Side-chain changes in a minibinder against methylmalonyl-CoA mutase

The target is methylmalonyl-CoA mutase from Thalassospira.

Target sequence: MTSPELATNLARFAEMEGRHPRLLLATASSAEESHHKHVATLFADGGFDVDIAPKNSDAQSIARQAVDCDADILVLIRLSLTAEDRVGVADVISSLAALDAEYIKFGIVGKTDDPARDNVDFVFDLEHLGTDDCEALVGYILEIEEDRVAQHI

Starting binder sequence: SREALELKDRLREERGIRFFDEPGTERVLVVYADGSYRVYEEGEDEEEEKDPEVRRAMRLMRRRYRERLRRRR

This is the structural model for those sequences.
Amino acid sequence: MTSPELATNLARFAEMEGRHPRLLLATASSAEESHHKHVATLFADGGFDVDIAPKNSDAQSIARQAVDCDADILVLIRLSLTAEDRVGVADVISSLAALDAEYIKFGIVGKTDDPARDNVDFVFDLEHLGTDDCEALVGYILEIEEDRVAQHI
Amino acid sequence: SREALELKDRLREERGIRFFDEPGTERVLVVYADGSYRVYEEGEDEEEEKDPEVRRAMRLMRRRYRERLRRRR
Repeated sequence: MTSPELATNLARFAEMEGRHPRLLLATASSAEESHHKHVATLFADGGFDVDIAPKNSDAQSIARQAVDCDADILVLIRLSLTAEDRVGVADVISSLAALDAEYIKFGIVGKTDDPARDNVDFVFDLEHLGTDDCEALVGYILEIEEDRVAQHI
Repeated sequence: SREALELKDRLREERGIRFFDEPGTERVLVVYADGSYRVYEEGEDEEEEKDPEVRRAMRLMRRRYRERLRRRR
């Protein structure tokens, strides 16, 4: 942990949940597979428990896997904006909704100008992915958990 | 398990070794401090790992998966 803010948010999350925040990492096509180790390592160093979806998983399988592994966050690595993606952003959104799993926050690691950016919960630039992005994600899910607890009061 | 998480945290922080599960399988990706990696695909192939701490971490990670399979029989 390299930032005081990230460390604070991770400590708050651990206090509330008794665990690390969990992240499922998937790729939009085989072209992104060379990046998954780097991205997984970066999130792991950012305090997440990271699982990696099986190769060739489709959007429905990825959404199911996110539910089954109790993910707080689902990340799709997506660099190509063409129709050749195995996993479409809209299909992941629909699959999560079909599972009543919209509580899982879904985003892209790729290019910040991705046309899908308005349809997902976050977009991070692969080239500049770092500690600030991890801090933002942990802060985001922590805020959701704090709101949930406050509603029970 | 808590024991597995504590060992994984220590190996990451002290030795730069990271572990990643694949949901629903025994598959484990290990990324070493120098950036090299190995995919352990099937049961008991963790015995091929020469580093005793890495081998123990994988055994702990795989223990719950193997216990779930045993209960389903």

All structures here are computed rather than measured, so every effect on binding should be read as a prediction.

(1) The change p.Pro23Arg is predicted to weaken binding greatly relative to the starting design, which serves as the first parent. Binder Pro23 sits in a loop and rests against target Leu24, Asp51 and Gln65. With arginine there, the binder cannot be placed on the target with confidence. A large charged group may suit this partly nonpolar patch poorly, despite the nearby aspartate. The parent keeps proline.

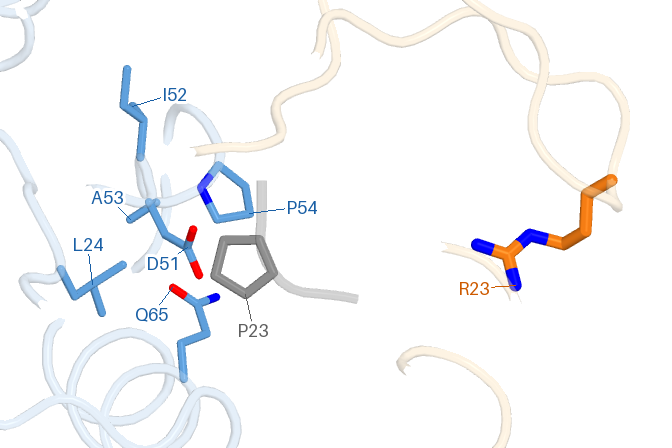
The p.Pro23Arg variant overlaid on the parent's pose, with the old side chain gray, the new one orange and target residues, including Leu24, Asp51 and Gln65, blue. Throughout, dashed lines are the polar contacts of just the one model drawn; the description keeps to bonds found in a majority of the models.

(2) With p.Arg27Tyr, the design is a poorer predicted binder. Arg27, on the binder's second strand, lies near target Lys55, so a neutral tyrosine might be expected to relieve repulsion between positive charges. Yet the variant has no reliable bound arrangement. The contacts do not explain the loss, and arginine stays.

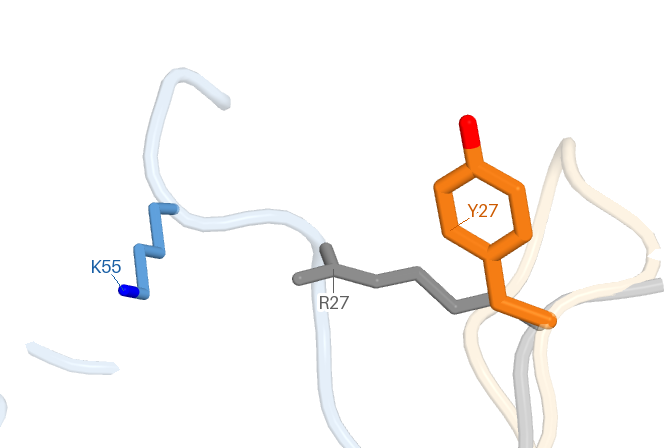
The p.Arg27Tyr change beside target Lys55.

(3) The change p.Pro23Ala is predicted to be highly damaging. Alanine offers only a methyl group where the proline ring meets target Leu24, Asp51 and Gln65, and the binder's position becomes uncertain. Since alanine adds neither charge nor bulk, a plausible cause is too little nonpolar surface to cover the patch. The parent is unchanged.

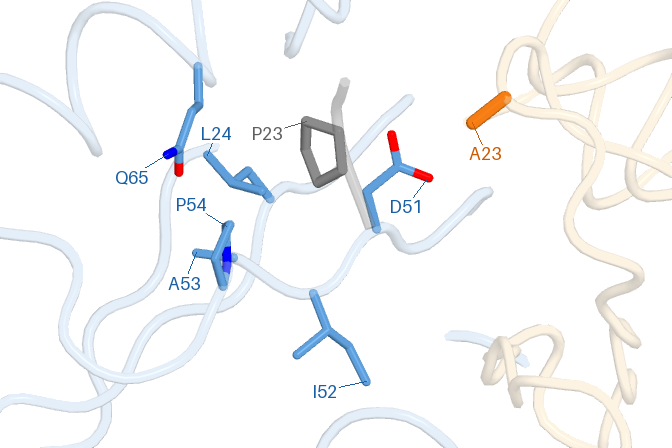
The p.Pro23Ala variant overlaid on the parent's pose, near target Leu24, Asp51 and Gln65.

(4) The p.Phe20Leu variant is a much poorer predicted binder. Phe20 projects from the binder's first strand onto a hydrophobic surface formed by target Ala40 and Ala44, in a helix, and Val50 and Ile52, in a strand. Leucine is also hydrophobic, but yields no convincing complex. Its smaller, branched side chain probably cannot stand in for a flat ring, and phenylalanine is kept.

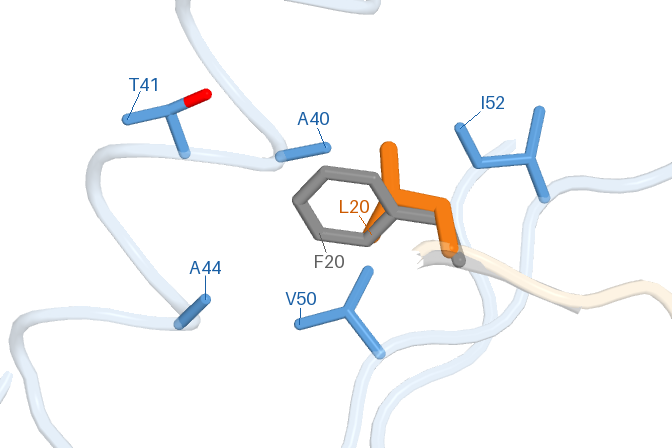
The p.Phe20Leu variant superimposed on the parent's pose, with target Ala40, Ala44, Val50 and Ile52.

(5) At the same position, p.Phe20Ala is predicted to weaken binding sharply. Removing the ring takes away most of the surface that touches target Ala40, Ala44, Val50 and Ile52, and no dependable binding geometry remains. Alanine presumably leaves this hydrophobic site unfilled. The change is dropped.

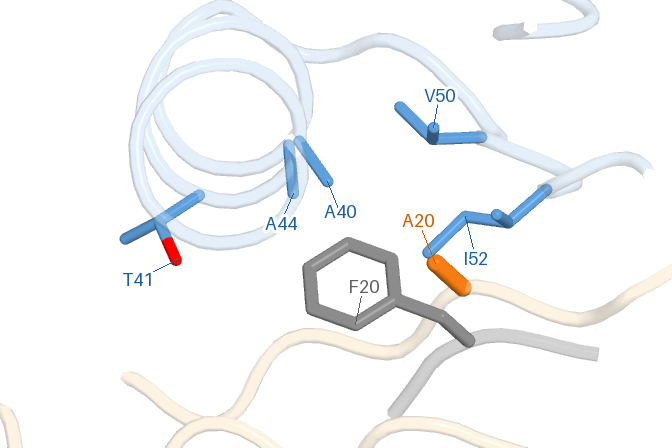
The p.Phe20Ala change facing target Ala40, Ala44, Val50 and Ile52.

(6) Back in the loop, p.Pro23Thr gives a far poorer predicted binder. Proline's contacts with target Leu24, Asp51 and Gln65 give way to a model too uncertain to interpret. Threonine is short, polar and branched next to the backbone, which may make it a poor shape for lying against this patch. Proline remains in the parent.

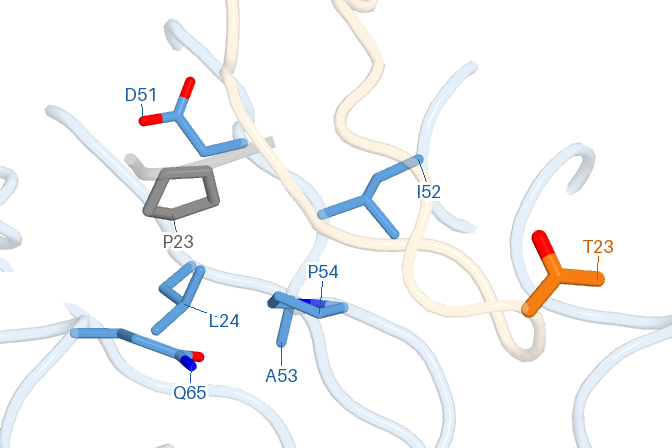
The p.Pro23Thr variant laid over the parent's pose, with target Leu24, Asp51 and Gln65.

(7) The change p.Phe20Trp is predicted to be severely damaging. Tryptophan preserves aromatic character, but the binder no longer settles into a well-defined position. The space that phenylalanine occupies among target Ala40, Ala44, Val50 and Ile52 may not accommodate a double ring. The parent retains Phe20.

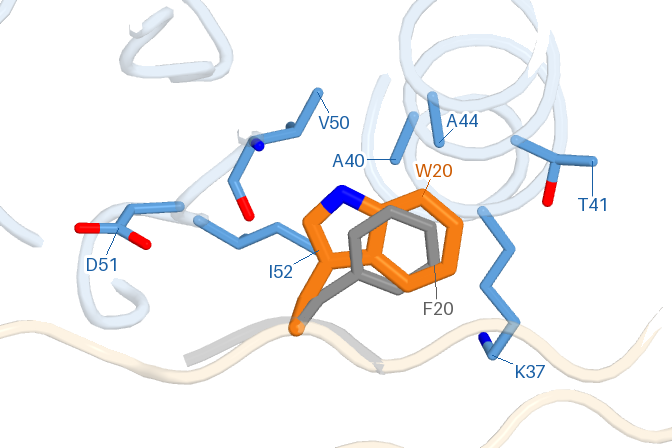
The p.Phe20Trp variant laid over the parent's pose, among target residues including Ala40, Ala44, Val50 and Ile52.

(8) Introducing p.Phe20His is predicted to weaken binding greatly. Histidine is a flat ring too, but smaller and polar, and the resulting complex is unreliable. Its nitrogens would likely give up water without finding partners among the side chains of target Ala40, Ala44, Val50 and Ile52. The changes at this position together suggest a need for both shape and hydrophobicity, and phenylalanine stays.

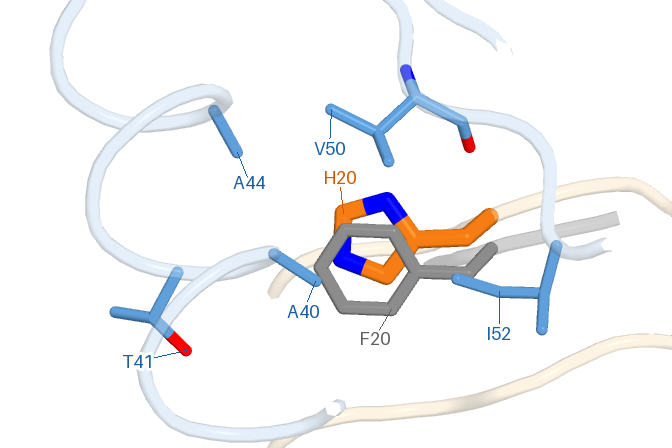
The p.Phe20His change beside target Ala40, Ala44, Val50 and Ile52.

(9) The p.Leu5Glu variant is a better predicted binder. Leu5, in the binder's first helix, only grazes target Asp49, and glutamate puts a negative charge near that same acidic residue. This would ordinarily be unfavorable, so the direct contact does not explain the gain. Glutamate may simply suit the polar surroundings, which include target Arg19 and His20. This variant becomes the parent.

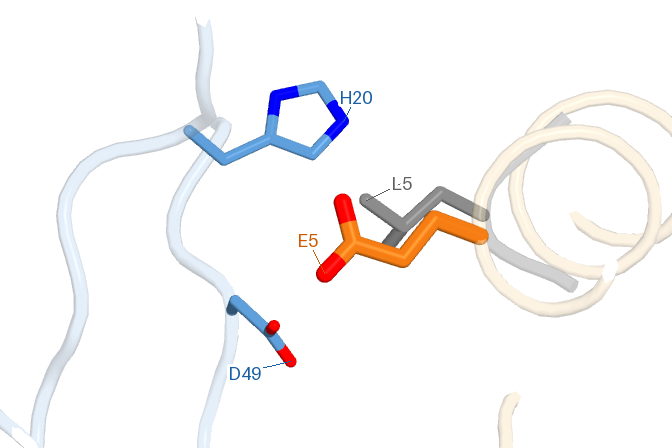
The p.Leu5Glu change with target His20 and Asp49.

(10) On the binder's second strand, p.Val31Gln is predicted to be damaging. Valine scarcely reaches target Thr41, whereas glutamine lies against it and forms a hydrogen bond. Binder Tyr37 also gains a hydrogen bond to Thr41, and binder Arg64 and Arg68 form salt bridges with target Asp49 and Asp51, respectively. These additions leave the result unexplained, though losing valine's preference for strands could carry a cost. Valine is retained.

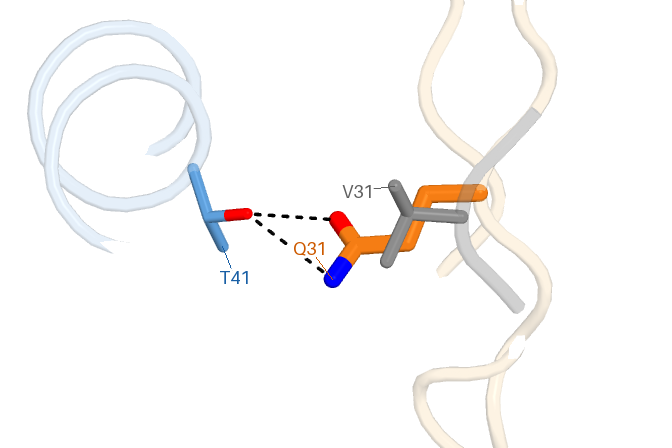
The p.Val31Gln change next to target Thr41.

(11) On the binder's third strand, p.Tyr37Ser is predicted to strengthen binding greatly. Tyrosine leans against target Lys37, while the much smaller serine forms a hydrogen bond to it. Elsewhere, binder Glu5 now touches target Arg19, and binder Arg64 gains a salt bridge with target Asp49, although it also approaches the positive target Arg22. Removing the bulky ring may let the whole binder seat more comfortably. Ser37 is carried forward with Glu5.

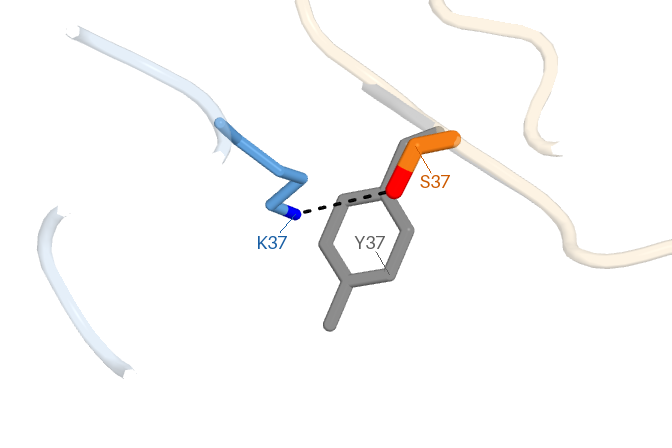
The p.Tyr37Ser change next to target Lys37.

(12) The change p.Glu5Tyr produces a poorer predicted binder. Tyrosine keeps glutamate's contacts with target Arg19 and His20, and replaces the like-charge pairing at target Asp49 with packing and a hydrogen bond. These contacts do not account for the loss. Since glutamate outranks both leucine and tyrosine, its charge or ease of hydration may matter more near Arg19. The parent keeps Glu5.

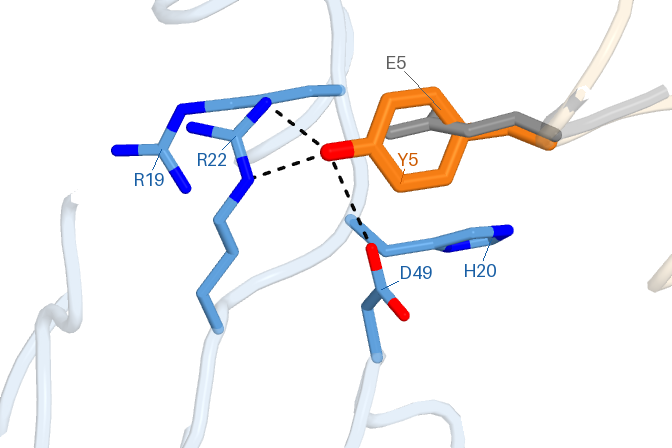
The p.Glu5Tyr change among target Arg19, His20, Arg22 and Asp49.

(13) In the binder's first strand, p.Glu22Val is predicted to weaken binding. Both glutamate and valine rest against target Pro54, so no lost contact explains the difference. Valine is shorter and uncharged, and it may forfeit a longer-range attraction to positive target residues such as Lys55. The change is not kept.

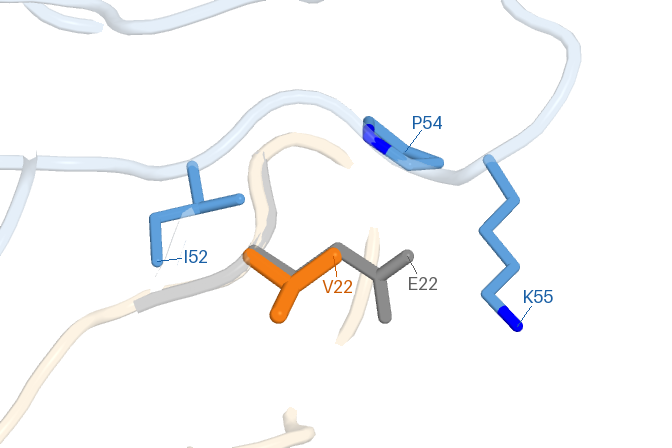
The p.Glu22Val change with target Ile52, Pro54 and Lys55.

(14) With p.Pro23Met, the design is a better predicted binder. Methionine gives up target Leu24, keeps Asp51 and Gln65, and reaches Asp68 and Cys69. Its backbone also forms a hydrogen bond with that of target Ile52, plausibly through the amide hydrogen that proline lacks. Binder Leu69 gains contact with target Asp68, while binder Leu29 leaves target Lys37 and binder Arg64 moves away from target Arg22. Arginine, alanine and threonine also have an amide hydrogen, so methionine's long, uncharged side chain probably matters, although those changes were made in an earlier parent. Met23 joins the parent.

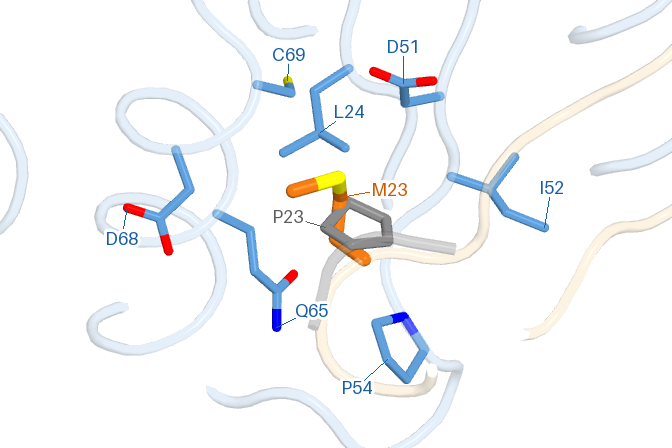
The p.Pro23Met change with target Leu24, Asp51, Ile52, Gln65, Asp68 and Cys69.

(15) The change p.Glu22Gln is predicted to be strongly damaging. In this parent, Glu22 lies against target Ile52 and Pro54, whereas glutamine only brushes Ile52. At target Asp68, binder Arg72 gains packing and a salt bridge as binder Leu69 loses contact. Glutamine is nearly the size of glutamate but, like valine, is neutral, which suggests that the negative charge is important. Glu22 stays.

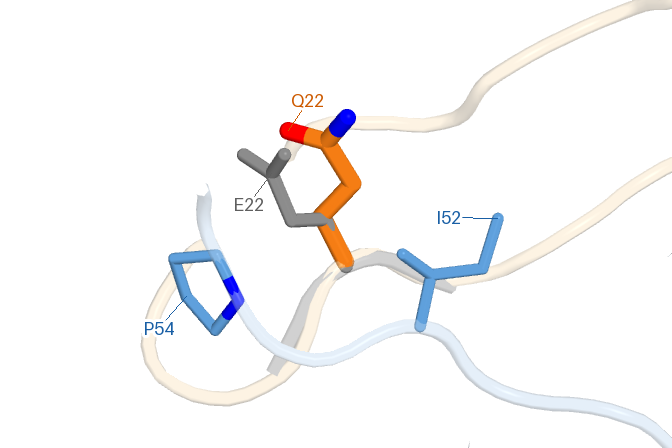
The p.Glu22Gln change beside target Ile52 and Pro54.

(16) One position earlier in the strand, p.Asp21Leu is predicted to strengthen binding. Binder Asp21 makes a backbone hydrogen bond with target Ile52, but holds its negative side chain close to target Asp51. Leucine preserves the bond and removes the charge, and binder Arg72 gains contact with target Val67. Because leucine adds no packing of its own, relief of repulsion is the likeliest explanation. This variant is the new parent.

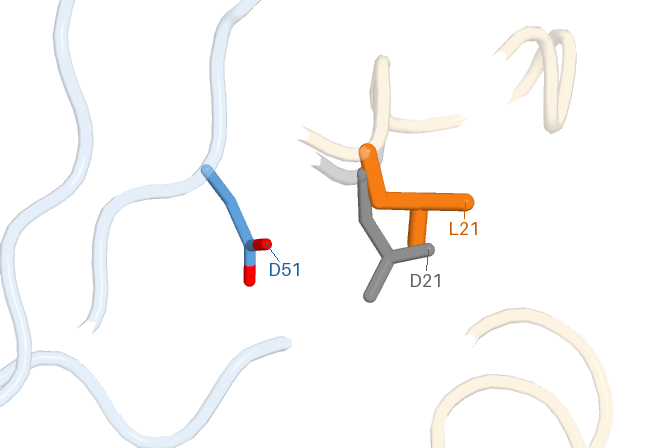
The p.Asp21Leu change next to target Asp51.

(17) The change p.Phe19Tyr is predicted to be tolerated, ranking about level with the parent. Either ring, on the binder's first strand, makes only marginal contact with target Val50. Elsewhere, hydrogen bonds appear between binder Lys8 and the backbone of target Val50, and between the backbone of binder Gly35 and target Lys37. Binder Arg64 also forms a salt bridge with target Asp51. These bring no clear benefit, and Phe19 is retained.

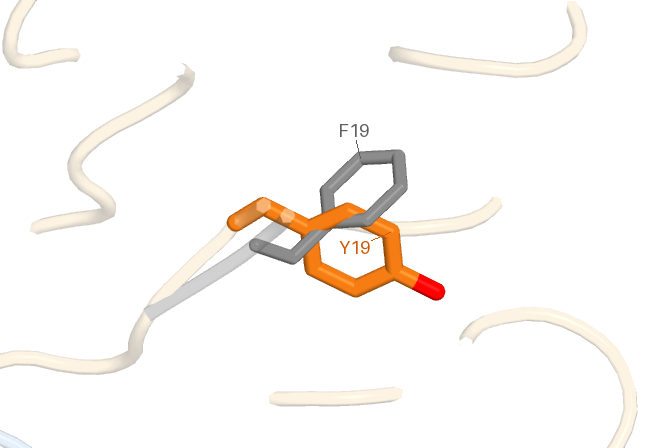
The p.Phe19Tyr change, with no target residue near enough to be drawn.

(18) The p.Arg12His variant is about as good a predicted binder as the parent. Arg12, in the binder's first helix, just skims target Ala44 and Asp45. Histidine forms a hydrogen bond to Asp45, and binder Leu29 regains contact with target Lys37. A hydrogen bond at the margin of an interface may do little more than replace one with water. The parent stands.

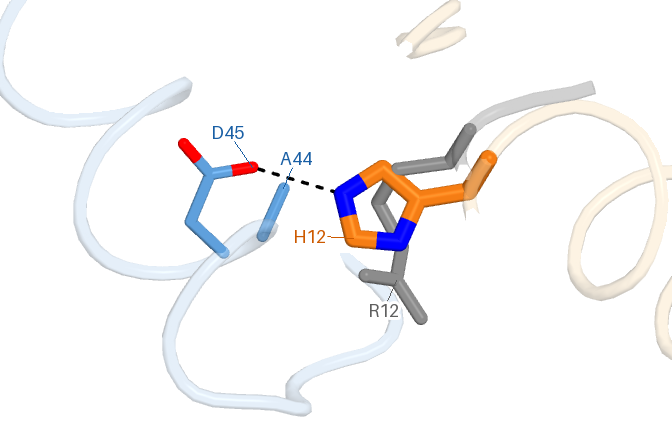
The p.Arg12His change beside target Ala44 and Asp45.

The best design overall is variant 16, which carries p.Leu5Glu + p.Asp21Leu + p.Pro23Met + p.Tyr37Ser. It is a far better predicted binder than the starting design, and its interface is modeled with confidence.

Final binder sequence: SREAEELKDRLREERGIRFFLEMGTERVLVVYADGSSRVYEEGEDEEEEKDPEVRRAMRLMRRRYRERLRRRR

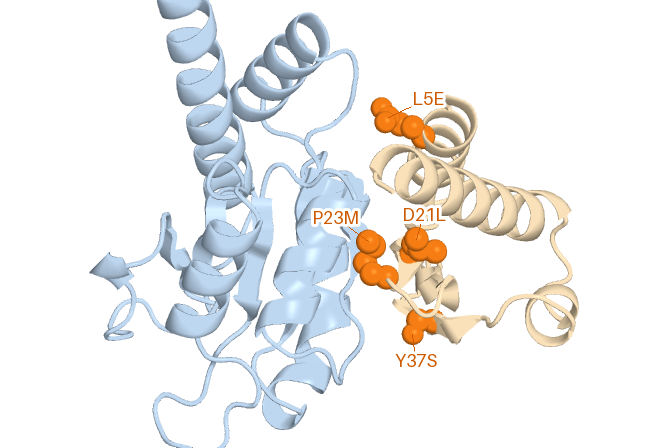
The whole final complex, with the target pale blue, the binder pale orange and the side chains that differ from the start as orange spheres.

Against this target, the predictions favor a binder that pairs its backbone with target Ile52, through binder positions 21 and 23, and sets Phe20 against target Ala40, Ala44 and Val50. Smaller, larger and more polar replacements for that phenylalanine all fare much worse. Binder position 21 does better with neutral leucine than with an acid beside target Asp51, whereas position 22 favors glutamate over valine or glutamine. Position 23 favors the long, nonpolar methionine, which reaches target Asp68 and Cys69. Proline comes next, and alanine, threonine and arginine are best avoided.

Around this center, the predictions favor a small polar serine at binder position 37, facing target Lys37, and glutamate at position 5, near target Arg19 and His20. They also favor keeping binder Arg27 and Val31. In the final model, binder Lys8 and Arg64 form salt bridges with target Asp49, binder Arg18 with target Asp45 and binder Arg72 with target Asp70, while binder Asp9 forms a hydrogen bond to target His20, although no variant changes these residues. Binder positions 12 and 19 tolerate the replacements tried. Added hydrogen bonds alone are a poor guide, since glutamine at position 31 and tyrosine at position 5 each supply one and are still predicted to weaken binding.